# Designing a minibinder against a Next to BRCA1 central domain-containing protein

The target is a Next to BRCA1 central domain-containing protein from a marine sediment metagenome, possibly a single domain of it.

Target sequence: MFEAYVAGRAPVIGALGQAIVYPGETIAADVVWRNVGGAWFAPNFRLDIRESGPFVGWQEGPWVTSPGANPGDTATVTPYRQVPSDWAPNTTIDVKLMVEGIAGEVWIEHDIFITGELAGEVEIVSVTPYVER

Starting binder sequence: SPENLTEEEKKKIGKKARKLAAELADLILNNGDEKEIKAVEKKLRRLAAKYGLLDDFYRAMKLIRKAKAAQQ

Predicted structure:
């Protein structure tokens, strides 16, 4: 089980339901896996991203080595991929998870992030009116 | 070539697949000849199957049908 998110901050959800990520920020996923084999091992995981669309090439993240697990046990690993700083705003993003030694992706989601515009924006947190004598 | 493709080979395959997908979309959205639609769809599916891209093939078909429905 795992869920992808923008590292280091609370999610901000856009009007169409995608999580907003700014170019240069990092997408990460917390992966819980189980060793169903016969020996301890420490597999490598990779999170890949692309601009959404069929047959668009994937941009690979770095391989991240999980803590190892004995047969029957679980472990957690957090693969990640920085969103390129030069991606345009309003770019939707597909994400997939790769495990070294397994052909093809083990998980894929389409259109789960969208790039935001790198600009300042006001959010009013509170306003406290008062009357002064 | 199988799962050990070079980056250049992957780009070439992706470009070819996108070209076929665009041709298929154009035919479907413009009420093109049904035999031609089936031929292009088969060619795209076959390419996708050969290179482990069937997820993208089904995604492309979903998007094309969605766009066609939106023309109504």

All structures and binding outcomes here are computed predictions, with no laboratory measurement behind them.

Trial 1. R18P is predicted to diminish binding relative to the starting design, our template. In binder helix 1, R18 hydrogen-bonds to the backbone of target loop residue F55, which proline only grazes. The pose shifts, binder R59 and A60 leave target P54, and R59 loses its salt bridge to target D111. Proline cannot donate a hydrogen bond and may also distort the helix. The template stays.

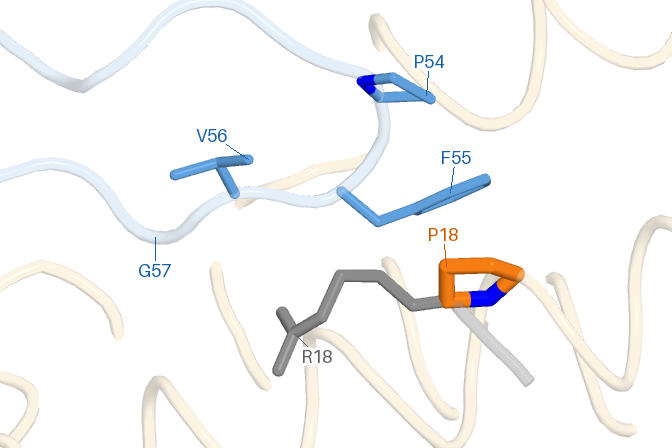
R18P near target P54, F55, V56 and G57, with the old side chain in gray, the new one in orange and target residues in blue. In every panel, a dashed line is a polar contact in that particular model; the text counts only contacts that most of the models share.

Trial 2. With A17E and F57L, the modelled interface deteriorates sharply. Binder A17 packs against target F55, while F57, in helix 3, only brushes it. The variant cannot be placed reliably and is dropped. A carboxylate beside an aromatic ring may be costly, but either mutation could be responsible.

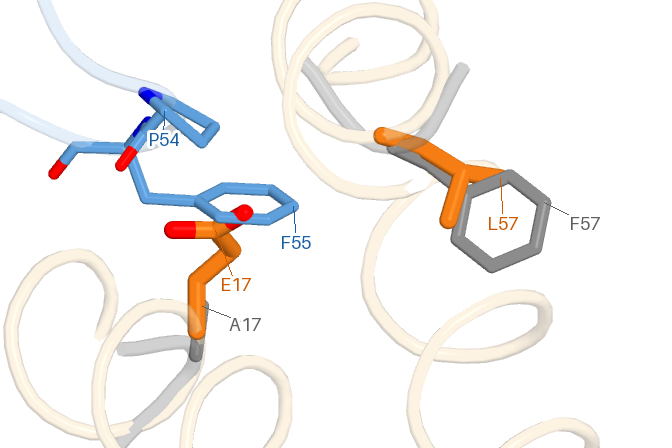
A17E and F57L, overlaid on the template's pose, with target P54 and F55.

Trial 3. A17Y is predicted to diminish binding greatly. The snug contact between alanine and target F55 gives way to an uncertain pose. Since this mutation stands alone, it suggests that position 17 has too little room for a large ring. A17 remains.

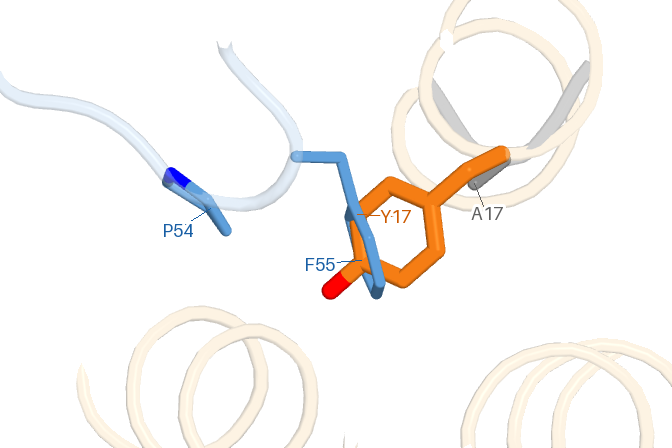
A17Y, overlaid on the template's pose, with target P54 and F55.

Trial 4. Under G14K, L44Y and L63R, the modelled interface deteriorates severely. In the template, G14 skims target F55, L44 packs against it from helix 2, and L63 rests on target P54. No dependable pose emerges, and the set is discarded. Every replacement is larger and more polar, so crowding or disrupted hydrophobic packing is plausible, though the effects cannot be separated.

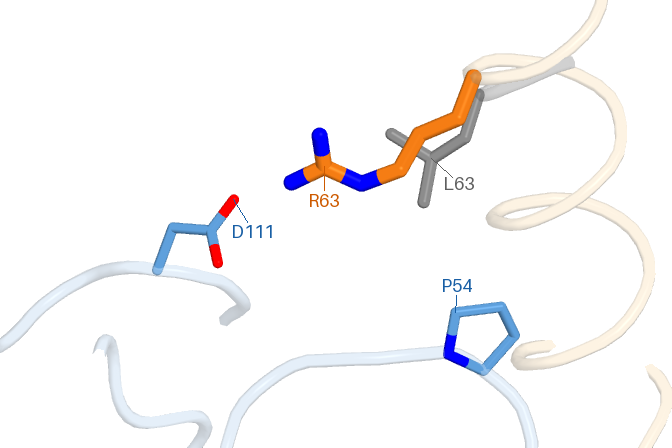
L63R, overlaid on the template's pose, with target P54 and D111.

Trial 5. F57W, R59Q and L63W, all in helix 3, are together predicted to diminish binding. Binder W63 spreads over target S52, G53 and P54, but W57 remains marginal to target F55. Q59 still meets target H110 while giving up arginine's P54 packing and D111 salt bridge. Broader coverage at one position does not guarantee a better design, and the template is unchanged.

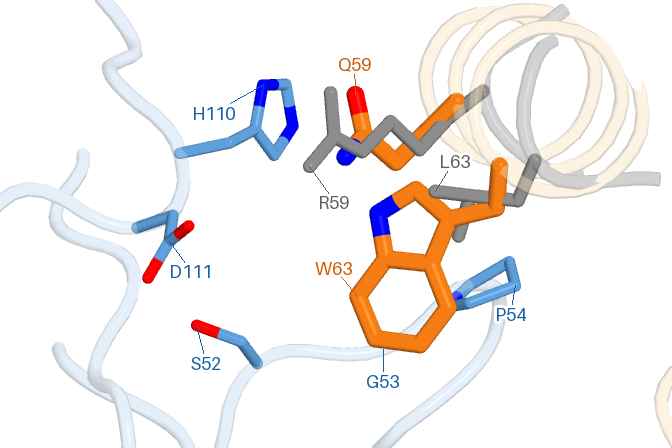
R59Q and L63W with target S52, G53, P54, H110 and D111.

Trial 6. A large drop in predicted binding follows A17F and R59M. The variant has no trustworthy pose and is set aside. Methionine cannot form the salt bridge from binder R59 to target D111, but the ring at 17 may be trouble enough, by analogy with A17Y.

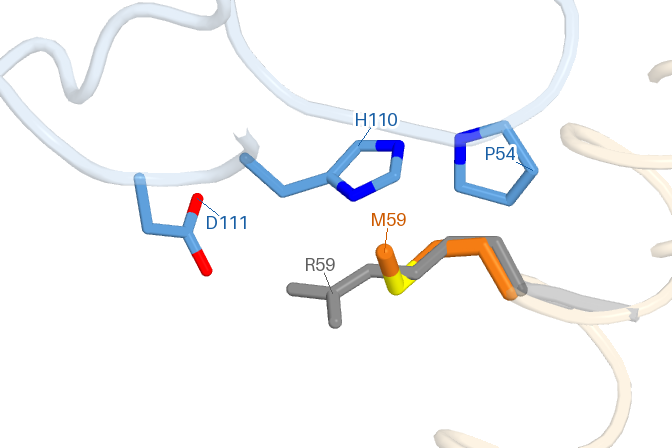
R59M, overlaid on the template's pose, with target P54, H110 and D111.

Trial 7. F57Y makes the modelled interface deteriorate. Both side chains sit at the fringe of target F55, so the contacts do not explain why an added hydroxyl matters. Binder F57 stays.

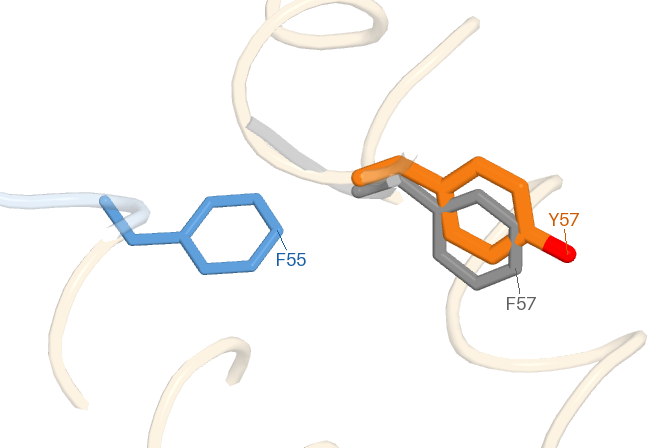
F57Y with target F55.

Trial 8. L44V is predicted to diminish binding markedly. Leucine reaches from helix 2 to target F55, whereas with valine the binder's placement becomes uncertain. Valine is shorter and less favorable in helices, so hydrophobicity alone appears insufficient: leucine's size and shape probably matter. L44 is retained.

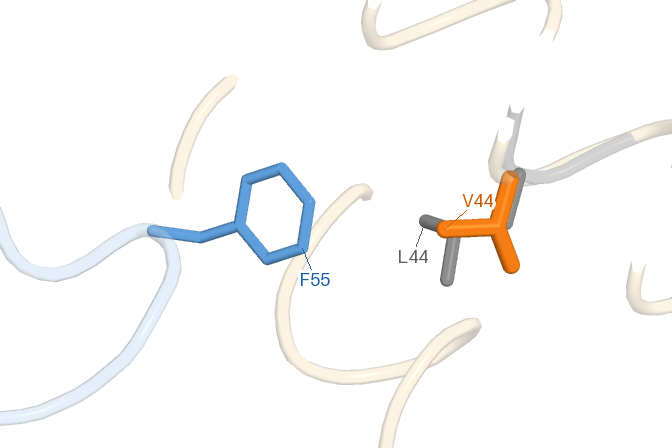
L44V, overlaid on the template's pose, with target F55.

Trial 9. R18I is predicted to boost binding. Isoleucine trades the hydrogen bond to the backbone of target F55 for nonpolar packing on that residue. Binder K10 gains a hydrogen bond to the backbone of target W58, and binder R59 gains one to target H110. As in trial 1, R59 and A60 leave target P54 and the D111 salt bridge breaks, so those losses can evidently be offset. This variant becomes the template.

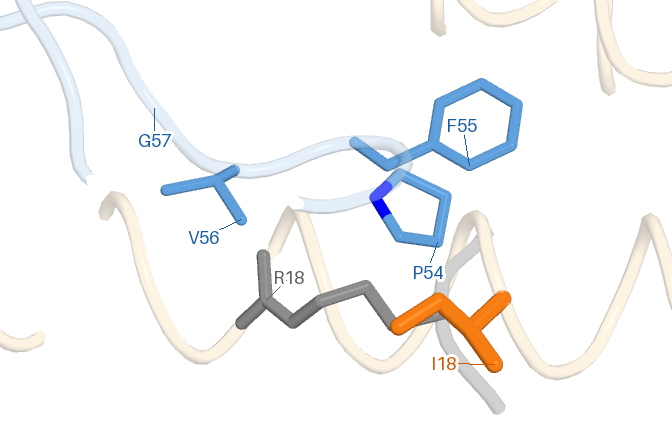
R18I with target P54, F55, V56 and G57.

Trial 10. With G14R and R59Y, the modelled interface improves. Where glycine scarcely reached the target loop, R14 packs on V56 and G57 and hydrogen-bonds to the backbone of F55 and V56, despite approaching the like charge of target R50. Y59 gives up arginine's hydrogen bond to target H110 but packs across G53, P54 and H110, a surface that may suit a flat ring. In the shifted pose, binder A60 and L63 settle onto target P54, and the K10 hydrogen bond disappears. Both mutations enter the template, with neither credited alone.

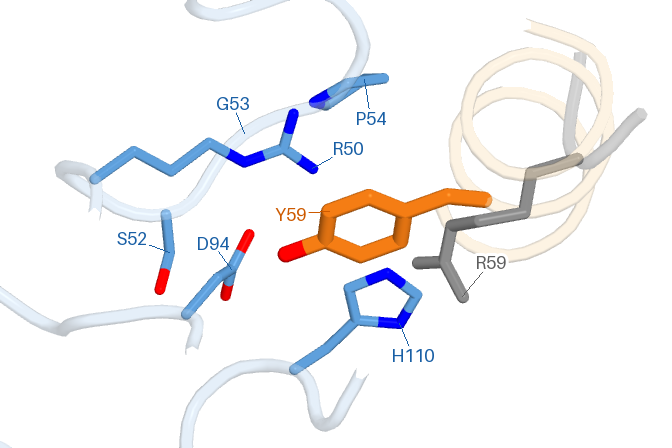
R59Y with target R50, S52, G53, P54, D94 and H110.

Trial 11. K11E, I18R and A60T are jointly predicted to boost binding. The restored R18 both packs on target F55 and hydrogen-bonds to its backbone. Binder R14 loses its backbone hydrogen bonds and moves clear of target R50. T60 rests on target P54 as alanine did, and position 11 makes no lasting contact either way. The best residue at 18 may depend on its neighbors, although the other mutations could account for the gain. All three pass into the template.

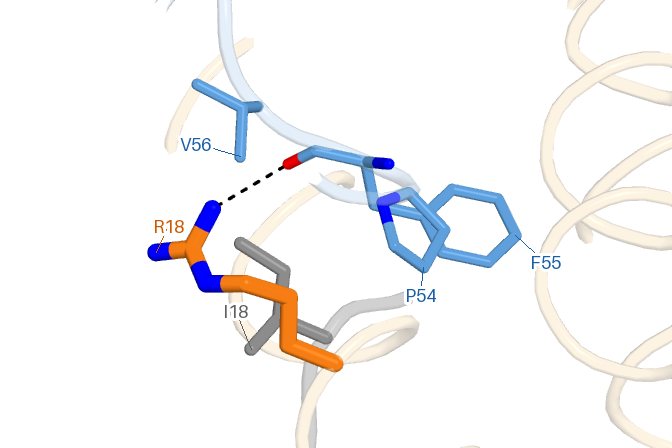
I18R with target P54, F55 and V56.

Trial 12. D56Y causes the modelled interface to deteriorate drastically. From helix 3, D56 forms a salt bridge with target strand residue R50, packs on target P54 and F55, and hydrogen-bonds to the F55 backbone. With tyrosine, no convincing pose is found. A bulky, neutral ring probably cannot replace a compact carboxylate that engages both strand and loop, and D56 stays.

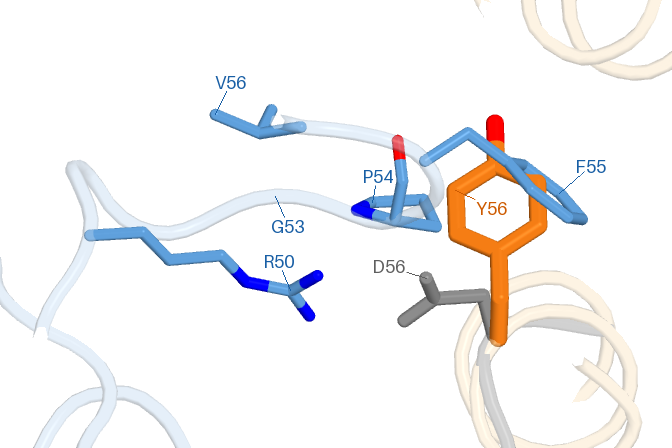
D56Y, overlaid on the template's pose, with target R50, G53, P54, F55 and V56.

Trial 13. The combination R14M, R18M and D55A is predicted to diminish binding. M14 keeps target F55 but lets go of V56 and G57, while M18 packs on F55 and V56 without arginine's hydrogen bond. Binder D55 lies near the like charge of target E105; alanine removes that pairing but also forfeits packing on target I108 and a hydrogen bond to H110. The losses seem to outweigh any relief, and the template holds.

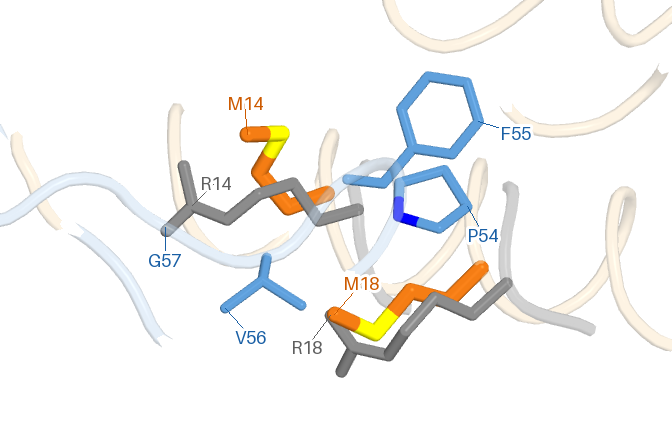
R14M and R18M with target P54, F55, V56 and G57.

Trial 14. The modelled interface deteriorates with R14H and R18F. H14 packs on target F55 and hydrogen-bonds to its backbone, but no longer covers V56 and G57. F18 makes only glancing contact with target P54 and F55, and binder A48 loses its packing on F55. Rigid rings may follow this loop less well than flexible arginines. Neither mutation is kept.

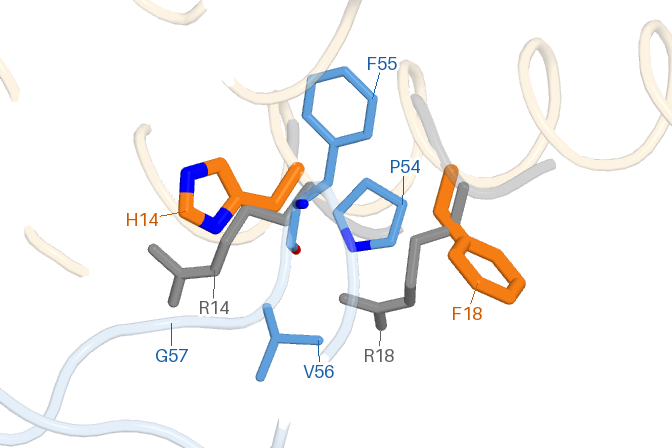
R14H and R18F with target P54, F55, V56 and G57.

Trial 15. A48P and T60K are predicted to diminish binding steeply. Binder A48 packs against target F55 and T60 against target P54, but the variant's position is unresolved. Proline could disturb helix 2, or lysine could crowd the loop. The pair is rejected.

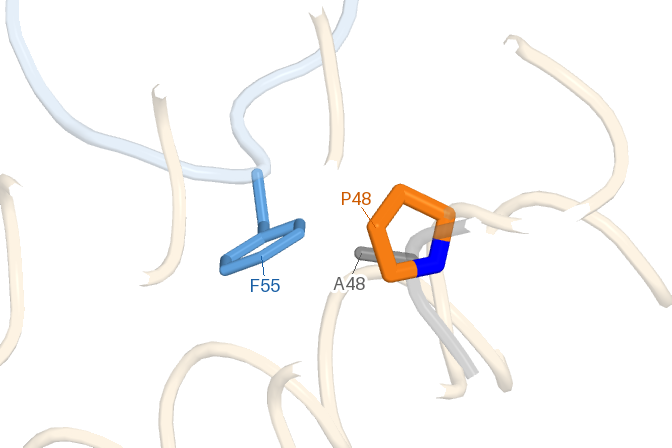
A48P, overlaid on the template's pose, with target F55.

Trial 16. When L47M, Y59R and T60A are combined, the modelled interface deteriorates. In the current template, Y59 also packs on target D94 and hydrogen-bonds to it. Arginine keeps target P54 and H110 and recovers the D111 salt bridge, but abandons G53 and D94. A60 still meets target P54, position 47 has no stable target contact, and binder A48 slips off target F55. This is consistent with a preference for tyrosine at 59, without isolating it. The template stands.

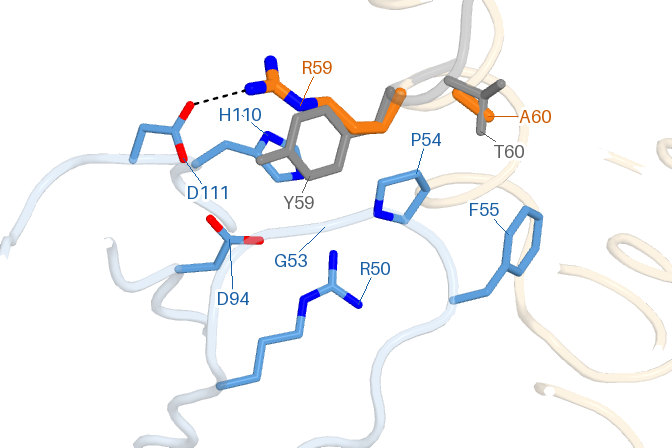
Y59R and T60A with target R50, G53, P54, F55, D94, H110 and D111.

Trial 17. A17L, R18L and Y59M are predicted to diminish binding substantially. Both leucines pack on target F55, but the backbone hydrogen bond from 18 is gone. M59 covers target G53, P54 and H110 while missing D94, and binder D55 moves away from target E105. Lost hydrogen bonds and extra bulk at 17 may contribute, though the contacts only partly explain so large a decline. The variant is not adopted.

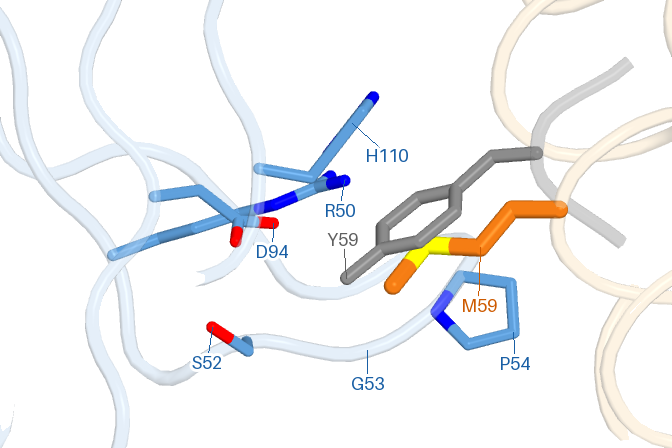
Y59M with target R50, S52, G53, P54, D94 and H110.

The best design is the template from trial 11, which carries K11E, G14R, R59Y and A60T. Its modelled interface is confident and greatly improved over the start.

Final binder sequence: SPENLTEEEKEKIRKKARKLAAELADLILNNGDEKEIKAVEKKLRRLAAKYGLLDDFYYTMKLIRKAKAAQQ

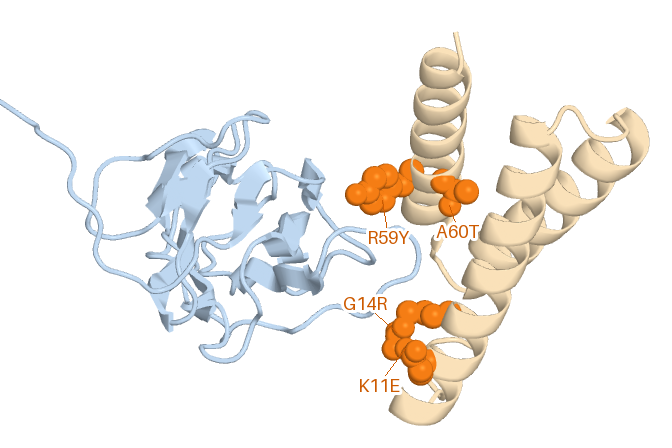
The final complex, with the target in pale blue, the binder in pale orange and side chains that differ from the start as orange spheres.

The predictions favor a binder that closely surrounds the target loop bearing P54 and F55. Around F55, they favor small alanines at binder positions 17 and 48 and leucine at 44, with L53 adding nonpolar packing. Long arginines at 14 and 18 follow the loop, although isoleucine also serves at 18 in an earlier template. Binder T60 and L63 cover target P54.

Polar contacts extend this patch onto the target's strands. The predictions favor aspartate at binder position 56 to pair with target R50, and tyrosine at 59 to span target G53, P54 and H110 while hydrogen-bonding to D94. Binder D55 engages target I108 and H110 despite the nearby E105. The clearest changes to avoid are a large ring at 17 or 56, valine at 44, proline at 18 and tyrosine at 57. Preferences drawn from combined mutations remain more tentative.